# Nanobody design against a predicted transcriptional regulator

The target is a predicted transcriptional regulator from the Terrabacteria group, or possibly one domain of it.

Target sequence: MKFNPAIPIYLQIMDSLEKDIVTGTLHRGERIDSVRALADKFGVNLNTMQRACSELERQGILVTQRGIGRFVTEDDAVISSLKKAMTRQIVEEFKNGMKSIGHSNSDIVKIISEALKE

Starting nanobody, numbered sequentially along the chain: QVQLQESGGGLVQAGGSLRLSCAASGNLSSFYYPGWYRQAPGKERELVAGITNDGTTDYADSVKGRFTISRDNAKNTVYLQMNSLKPEDTAVYYCAVFRRSFLLGGWGSSYWGQGTQVTVSS

Co-folded model of the target and the binder:
């Protein structure tokens, strides 16, 4: 995975894992790899990976079962909140792209409405 | 696009305080990881402090306990409260924000202010 050097690496790892959870690449209730295995996959040191996983646990996205492992939450409200935040970001990215090539808000509504009818 | 305007820099005696402001021309909450960076002459630009939309903060070790980052989404503004300033804090301070690219993957565009000078005299 390629990292932006201006942003702390642990935040970029969190973003990648959150995306996997919302898209279903990591299923709700699924046991995730160990911190060491994830660190190897991402090419980062253990402390950075541990910070990413700990922050996801603080946010309720990951849940540790002591002695067993770390799991994707089964809490639908938590996953729905992630999806909502991701949806807002995608919509803003779309709006900004359309405005950058000269579309007004009313143009955007018309264009996406027609596109969705197909 | 977004424009960032820093303010609040200046000359201050060691031990003094300054508060930097970064006003964004767009919706600040639609950007990722607003933060303050600094560059002293002959040195690389470094992260001073950053804040996520959920309020998680990061600080350079050299400023921990002395600087505080905060944000006001209603005013589209990011602040850096700088206390107990040292001559070593002398630098141009830049505000930056980032846009995620879910469509392209990874981190998209970065947006930077023009910078504000902070000079700390001994």
């Amino acid at each position: 995975m390629k990292f932006n050097p201006a942003i702390p690496i642990y935040l970029q790892i969190m973003d990648s894992l959150e995306k996997d959870i919302v898209t279903g690449t990591l299923h709700r209730g699924e046991r995730i790899d160990s911190v060491r295995a994830l660190a190897d996959k991402f090419g980062v040191n253990l402390n950075t990976m541990q910070r990413a996983c700990s922050e996801l646990e603080r946010q309720g996205i990951l849940v540790t079962q002591r002695g067993i492992g770390r799991f994707v939450t089964e809490d639908d409200a938590v996953i729905s909140s992630l999806k909502k935040a991701m949806t807002r970001q995608i919509v803003e990215e779309f709006k900004n792209g359309m405005k950058s090539i000269g579309h007004s808000n009313s143009d955007i509504v018309k264009i996406i409405s027609e596109a969705l009818k197909e | 696009q977004v424009q960032l305007q820093e303010s609040g820099g200046g000359l201050v005696q060691a031990g003094g305080s300054l508060r930097l402001s970064c006003a964004a021309s767009g919706n600040l909450s639609s950007f990722y990881y607003p933060g303050w960076y600094r560059q002293a002459p002959g040195k690389e630009r470094e992260l001073v402090a950053g804040i996520t939309n959920d309020g998680t903060t990061d600080y350079a070790d050299s400023v921990k306990g002395r600087f505080t980052i905060s944000r006001d989404n209603a005013k589209n503004t990011v602040y850096l409260q700088m206390n107990s300033l040292k001559p070593e804090d002398t630098a141009v301070y830049y505000c930056a924000v980032f846009r995620r690219s879910f469509l392209l993957g990874g981190w998209g565009s970065s947006y930077w202010g023009q910078g504000t000078q902070v000079t700390v005299s001994s």

All structures and binding outcomes here were computed, and none was checked by experiment.

## Step 1

Ser101→Arg and Phe102→Glu, both in CDR3, made predicted affinity much lower than at the start. The variant could not be placed reliably on the target. Both original residues had hydrogen-bonded to the target's Glu93, and Phe102 had rested against its Met86, Gln89 and Ile90. A carboxylate probably suited this partly oily, partly acidic patch poorly.

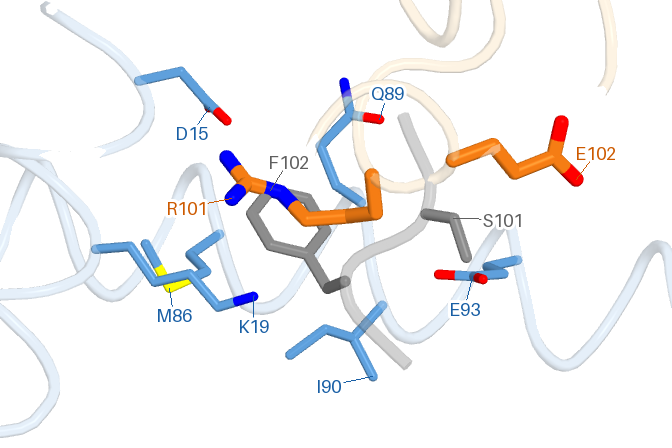
Phe102→Glu and Ser101→Arg laid onto the earlier pose near target Met86, Ile90 and Glu93, with old side chains gray, new ones orange and target residues blue. In every panel, a dashed line is a polar contact in that particular model; the text follows the consensus of the predictions, so the two can differ.

## Step 2

With Thr52→Lys in CDR2 and Arg100→Ile, Phe102→Met and Trp107→Asp in CDR3, predicted affinity was far lower. No dependable pose emerged. The substitutions removed Arg100's salt bridge to target Asp15 and the tryptophan ring covering target Asn4, Ile7, Gln12 and Asp15. They also put a charge beside the target's hydrophobic Leu11. Any of these could have mattered.

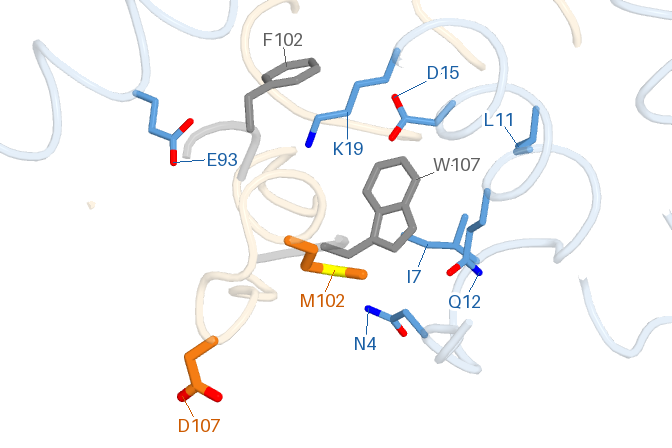
Phe102→Met and Trp107→Asp laid onto the earlier pose, with target Ile7, Gln12, Asp15 and Glu93.

## Step 3

Ser30→His in CDR1, with Asp54→Tyr and Asp58→Tyr in CDR2, gave much lower predicted affinity. The binding mode became uncertain. The aspartates had formed salt bridges with the target's Arg58 and Arg51, respectively, which neutral tyrosines could not reproduce.

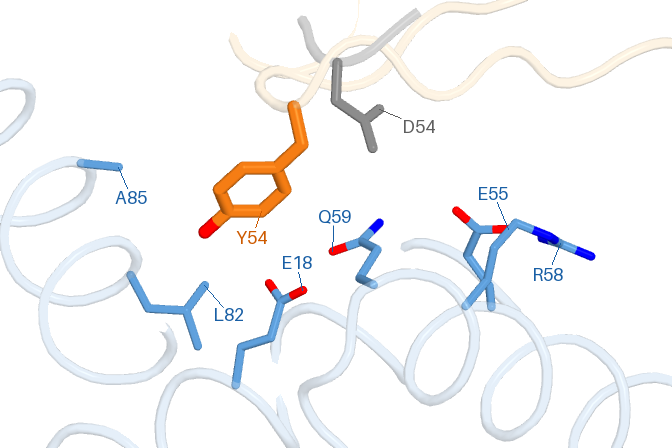
Asp54→Tyr near target Glu55, Arg58 and Gln59.

## Step 4

Ser30→Ala in CDR1 and Leu103→Ile in CDR3 left predicted affinity about the same, and neither was kept. Ala30 lost a faint contact with target Gln89, while Ile103 only brushed target Glu93, against which leucine had rested. These contacts seemed to tolerate modest changes.

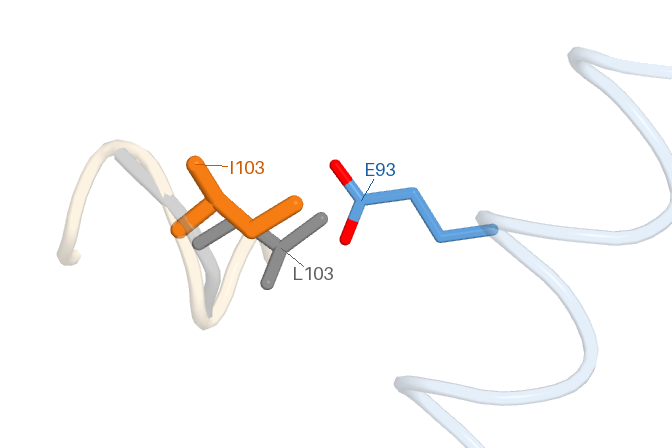
Leu103→Ile beside target Glu93.

## Step 5

Pro34→Met in CDR1, with Leu103→Gly and Ser110→Val in CDR3, lowered predicted affinity. Binder positions 34 and 110 had no stable target contact before or after. Gly103 left the target's Glu93 and the pose shifted, separating Phe102 from target Ile90 and breaking Trp107's hydrogen bond to target Gln12. Glycine may have loosened the loop.

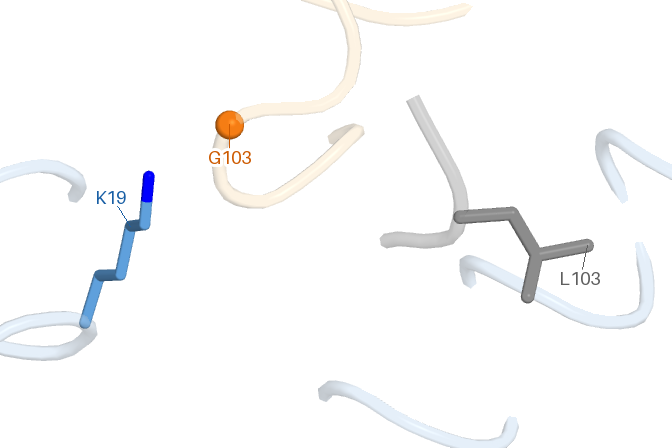
Leu103→Gly near target Lys19, with the old binder laid onto the new pose.

## Step 6

Predicted affinity was higher with Ser30→Thr and Tyr33→Phe, both in CDR1, and this variant became the best design so far. Thr30 settled against target Glu92. Phe33 kept tyrosine's contacts with target Pro8 and Leu11, a nonpolar surface that may have had little use for a hydroxyl. The binder's Tyr32 also gained a hydrogen bond to that leucine's backbone. Neither substitution was tested alone.

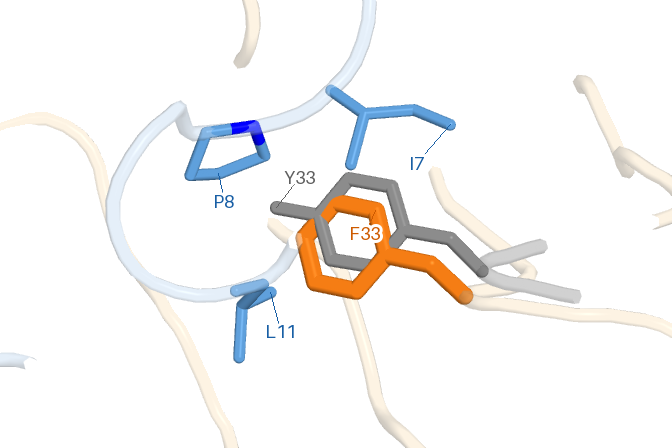
Tyr33→Phe with target Ile7, Pro8 and Leu11.

## Step 7

Phe31→Met and Phe33→Thr in CDR1, with Phe98→Tyr and Arg99→Phe in CDR3, left predicted affinity far lower. No trustworthy complex was obtained. Phe33 and Phe98 had together covered the target's Ala6, Ile7, Pro8 and Leu11, so a smaller residue and added hydroxyls plausibly spoiled a hydrophobic fit. Arg99's salt bridge to target Glu92 was also removed.

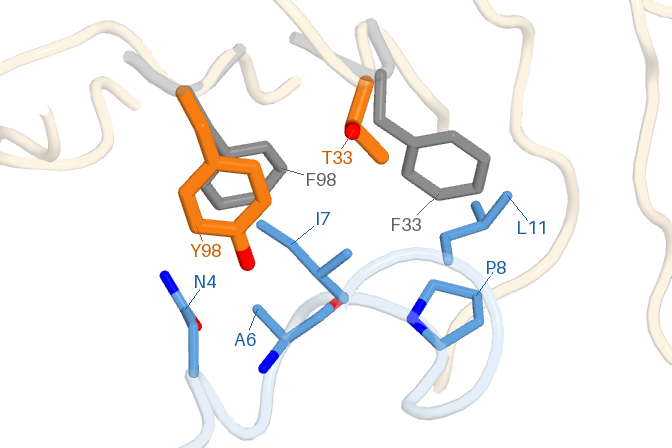
Phe98→Tyr and Phe33→Thr laid onto the earlier pose, with target Ala6, Ile7, Pro8 and Leu11.

## Step 8

Thr52→Leu and Gly55→Arg, both in CDR2, made no appreciable difference to predicted affinity and were not retained. Leu52 met target Leu11 more lightly than threonine had, and Arg55, like glycine, found no lasting partner. The binder's Thr56 lost its hydrogen bond to target Glu55 at little apparent cost.

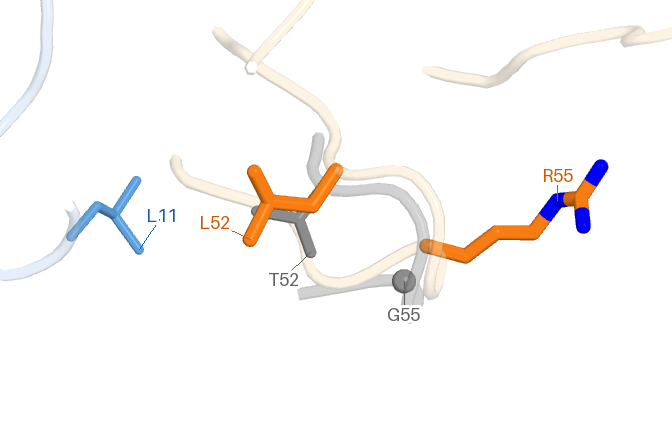
Thr52→Leu and Gly55→Arg, with target Leu11.

## Step 9

Ser29→His in CDR1, Asn53→Phe and Thr56→Ser in CDR2, and Leu103→Pro in CDR3 gave lower predicted affinity. Phe53 reached target Ala85, but Ser56 lost threonine's hydrogen bonds to target Glu55 and Arg58. Pro103, which has no backbone NH, lost leucine's backbone hydrogen bond to target Glu93, and the binder's Ser101 and Phe102 lost their bonds to it too. These losses probably outweighed the gain.

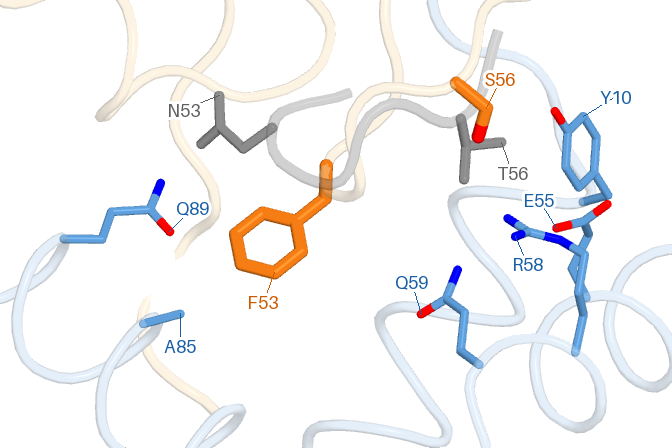
Thr56→Ser and Asn53→Phe with target Glu55, Arg58, Ala85 and Gln89.

## Step 10

Predicted affinity was much lower with Tyr32→Arg in CDR1 plus Thr52→Leu and Gly55→Arg in CDR2. The CDR2 pair had been neutral in step 8, which pointed to Arg32 in this background. It formed a salt bridge with target Asp15 but gave up tyrosine's contact with target Ile7 and hydrogen bond to the target's Leu11 backbone. The binder's Asp54 also lost its bond to target Gln59 and lay near the like-charged target Glu55.

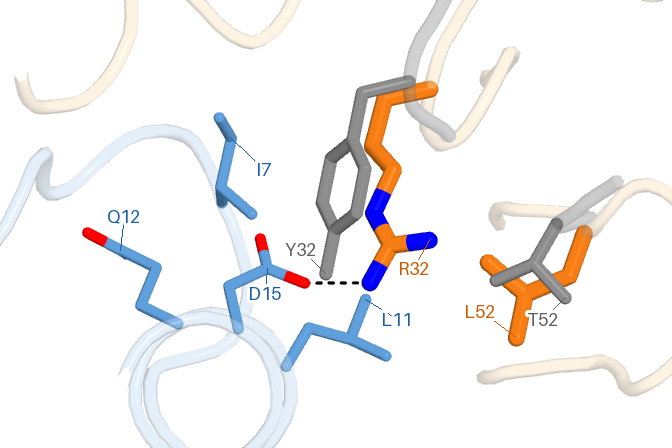
Tyr32→Arg and Thr52→Leu with target Ile7, Leu11 and Asp15.

## Step 11

Gly55→Arg in CDR2 and Gly108→Asp in CDR3 made predicted affinity far lower. The variant had no well-defined placement, although neither glycine had held a stable target contact. Since Arg55 had been tolerated in step 8, Asp108 was the likelier cause, perhaps by distorting the loop beside the binder's Trp107.

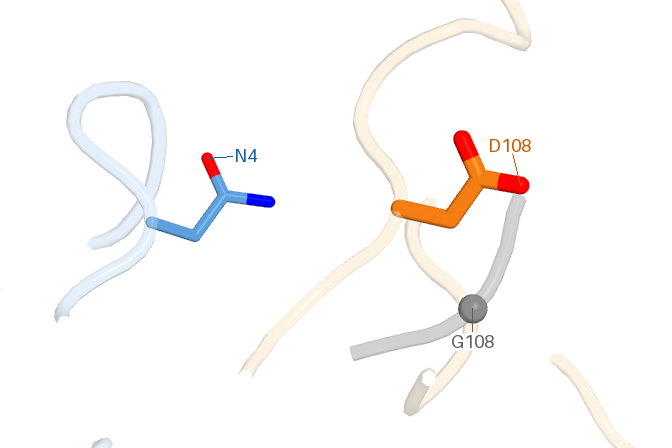
Gly108→Asp laid onto the earlier pose near target Asn4.

## Step 12

Tyr32→Arg in CDR1, Asp54→Asn and Gly55→Arg in CDR2, and Leu104→Thr in CDR3 raised predicted affinity, and all four entered the best design so far. Arg32 again paired with target Asp15 and now also lay against target Gln89. Asn54 kept the hydrogen bond to target Gln59, while Arg55 and Thr104 made no stable contact. The binder's Arg99 gained a salt bridge to target Glu93.

The contrast with step 10 suggested that Arg32's value depended on its companions. Removing the negative charge near target Glu55 may have helped, but no variant isolated that change.

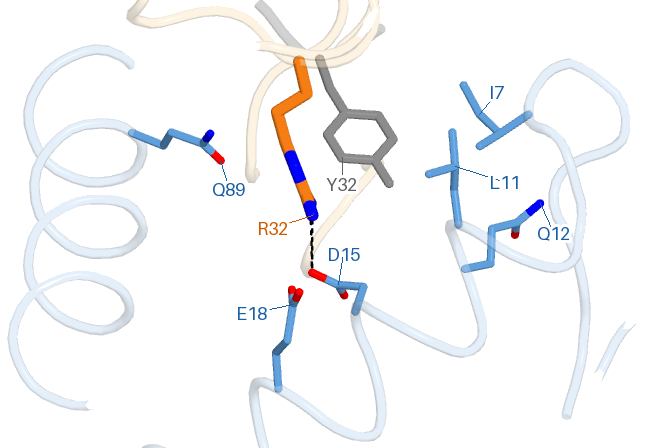
Tyr32→Arg with target Leu11, Asp15, Glu18 and Gln89.

## Step 13

Arg32→Glu in CDR1, Asp58→Glu in CDR2, and Trp107→Tyr and Tyr111→Asn in CDR3 produced much lower predicted affinity. Glu58 preserved the salt bridge to target Arg51, and Tyr107 kept much of tryptophan's footprint. However, Glu32 could not pair with the acidic target Asp15, and Asn111 lost tyrosine's hydrogen bonds to target Glu93 and Asn96. Those losses were the likelier explanation.

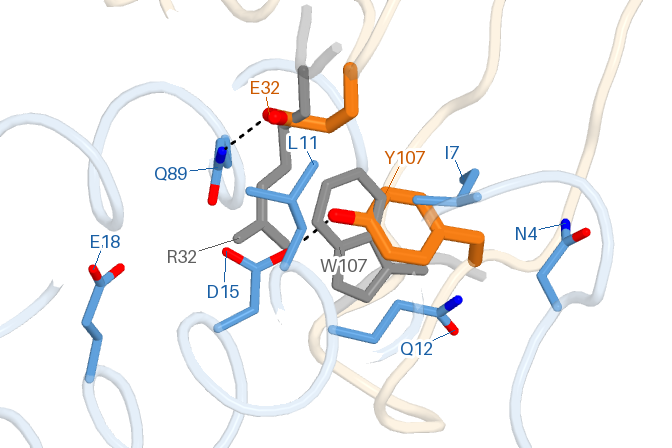
Trp107→Tyr and Arg32→Glu with target Ile7, Gln12, Asp15 and Gln89.

## Step 14

With Phe33→Gln in CDR1, Thr57→Gln in CDR2, and Gly106→Pro and Tyr111→Gly in CDR3, predicted affinity was far lower. The pose could not be established. Gln33 replaced the ring over target Pro8 and Leu11 with a polar group, Gly111 removed the side chain that had reached target Glu93 and Asn96, and Pro106 may have strained the loop.

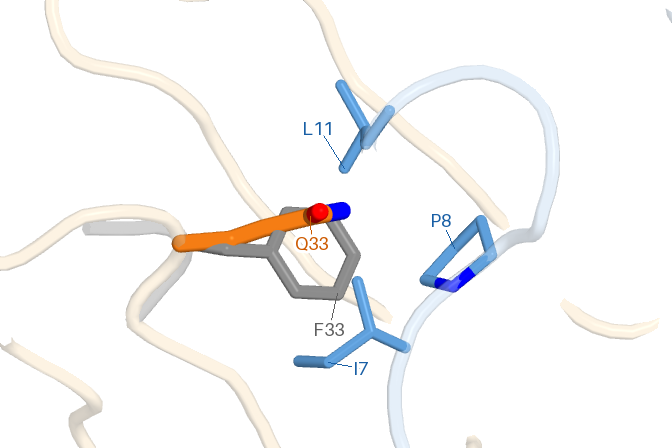
Phe33→Gln laid onto the earlier pose, with target Ile7, Pro8 and Leu11.

## Step 15

Arg32→Gln in CDR1 and Tyr111→Asn in CDR3 also gave much lower predicted affinity. Neutral Gln32 lost the salt bridge to target Asp15 and merely grazed target Gln89. Asn111, shorter than tyrosine, again made no lasting contact. As in step 13, both positions changed together, so their contributions could not be separated.

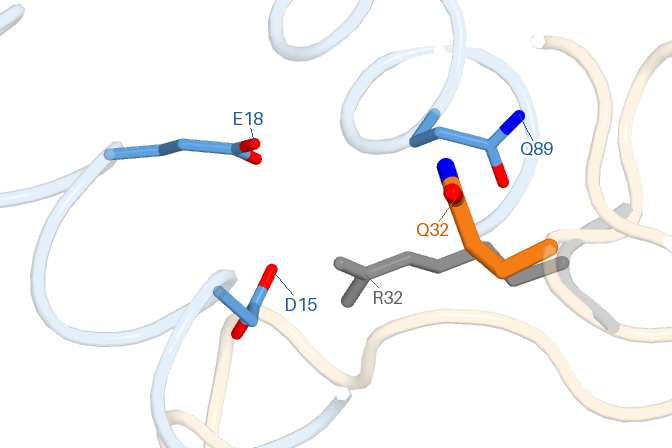
Arg32→Gln with target Asp15, Glu18 and Gln89.

## Step 16

Asp58→Gln in CDR2 and Gly106→Glu in CDR3 left predicted affinity far lower. Gln58 still touched target Pro8, but a neutral hydrogen bond replaced the salt bridge to target Arg51. Glu106 lost glycine's slight contact with target Asp15, perhaps through charge repulsion. The binder's Arg99 also lost its salt bridge to target Glu93.

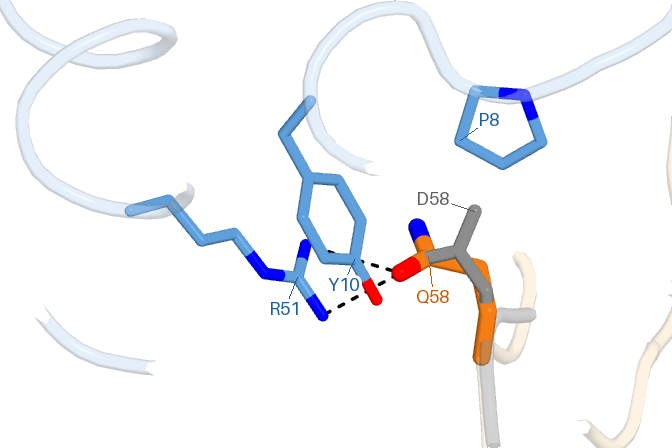
Asp58→Gln with target Pro8, Tyr10 and Arg51.

## Step 17

Predicted affinity was much lower after Phe33→Trp in CDR1, Thr56→Tyr and Thr57→Gln in CDR2, and Phe98→Met in CDR3. No binding mode stood out as reliable. Trp33 and Met98 were still hydrophobic, so the target's Ala6–Leu11 stretch may have required a particular shape. Alternatively, bulky Tyr56 may have clashed where threonine had bonded to target Glu55 and Arg58.

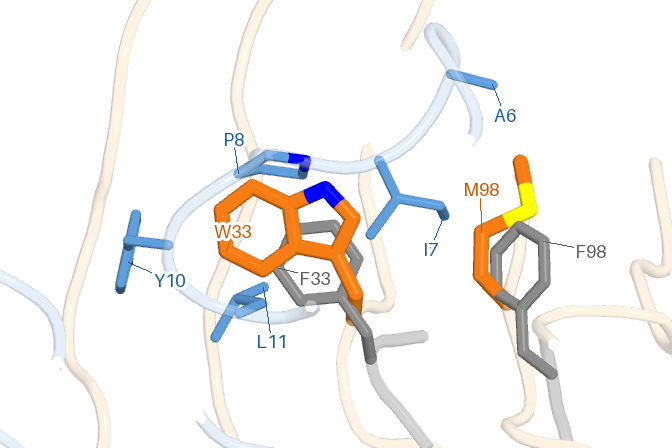
Phe33→Trp and Phe98→Met with target Ala6, Ile7, Pro8 and Leu11.

## Step 18

Pro34→Leu in CDR1, with Thr52→Leu and Asn54→Pro in CDR2, gave higher predicted affinity, and all three joined the best design so far. Leu52 kept the contact with target Leu11, Leu34 made no stable contact, and Pro54 gave up the hydrogen bond to target Gln59. These contacts did not explain the gain. It may have come indirectly from reshaped loops, since Arg32 added a salt bridge to target Glu18 and Phe33 reached target Ile7.

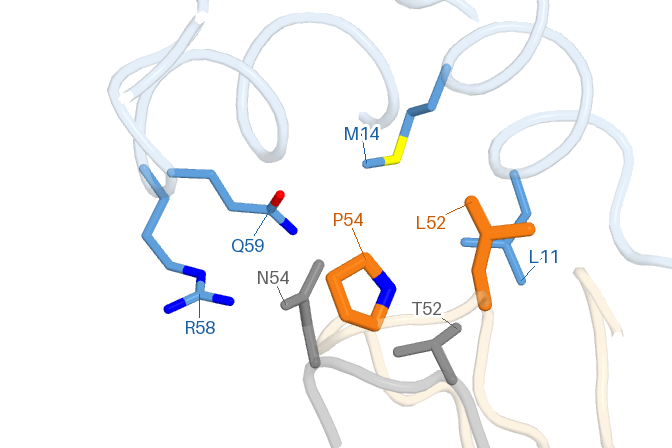
Thr52→Leu and Asn54→Pro with target Leu11, Met14, Arg58 and Gln59.

## Step 19

Phe102→Leu and Gly105→Thr, both in CDR3, made predicted affinity far lower. The pose shifted, and Leu102 touched target Gln89 and Ile90 but lost phenylalanine's contacts with target Lys19 and Met86 and its backbone hydrogen bond to target Glu93. Thr105 lost a faint contact with target Lys19. Leucine may have been too small for the site, or the loop may have needed glycine's flexibility.

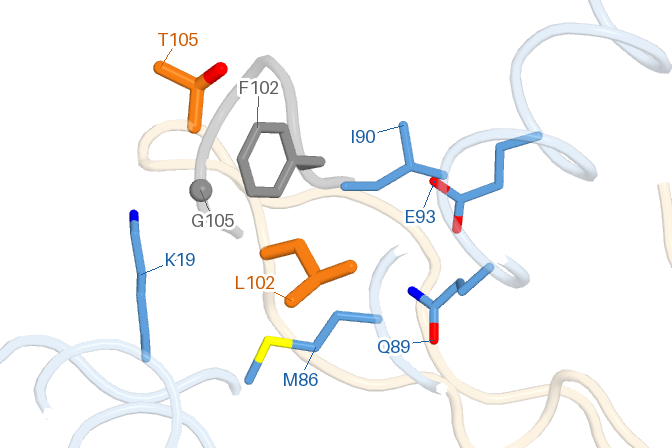
Phe102→Leu and Gly105→Thr with target Lys19, Met86, Ile90 and Glu93.

## The resulting design

The step 18 design was the best overall, with a confidently modelled interface and much higher predicted affinity than the start. It carried Ser30→Thr, Tyr32→Arg, Tyr33→Phe, Pro34→Leu, Thr52→Leu, Asp54→Pro, Gly55→Arg and Leu104→Thr.

Final sequence: QVQLQESGGGLVQAGGSLRLSCAASGNLSTFRFLGWYRQAPGKERELVAGILNPRTTDYADSVKGRFTISRDNAKNTVYLQMNSLKPEDTAVYYCAVFRRSFLTGGWGSSYWGQGTQVTVSS

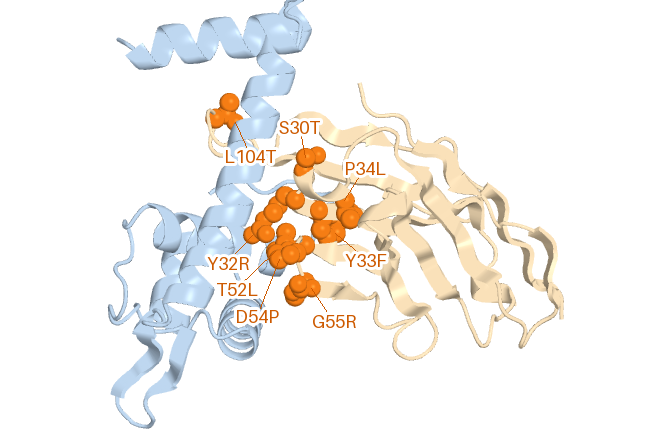
The whole final complex, with the target pale blue, the binder pale orange and side chains that differ from the start as orange spheres.

## What the predictions favor

The predictions favored nonpolar cover for the target's Ala6, Ile7, Pro8 and Leu11, supplied by the binder's Phe33, Phe98, Trp107 and Leu52 and its framework Tyr37 and Leu47. They also favored the binder's Phe102 against target Lys19, Met86 and Ile90.

Around these patches, they favored complementary charges: binder Arg32 facing target Asp15 and Glu18, Arg100 facing target Asp15, Arg99 facing target Glu92, and Asp58 facing target Arg51. Arg32 appeared in improved designs only once the binder's Asp54 had been replaced. The binder's Ser101 and the backbone of Phe102 supplied hydrogen bonds to target Glu93.

The predictions argued against replacing the binder's Phe33, Phe102, Trp107 or Tyr111, removing the charge at its position 32 or 58, putting glycine or proline at 103, or substituting its CDR3 glycines. Every step changed several residues, so these preferences remain inferences from combinations.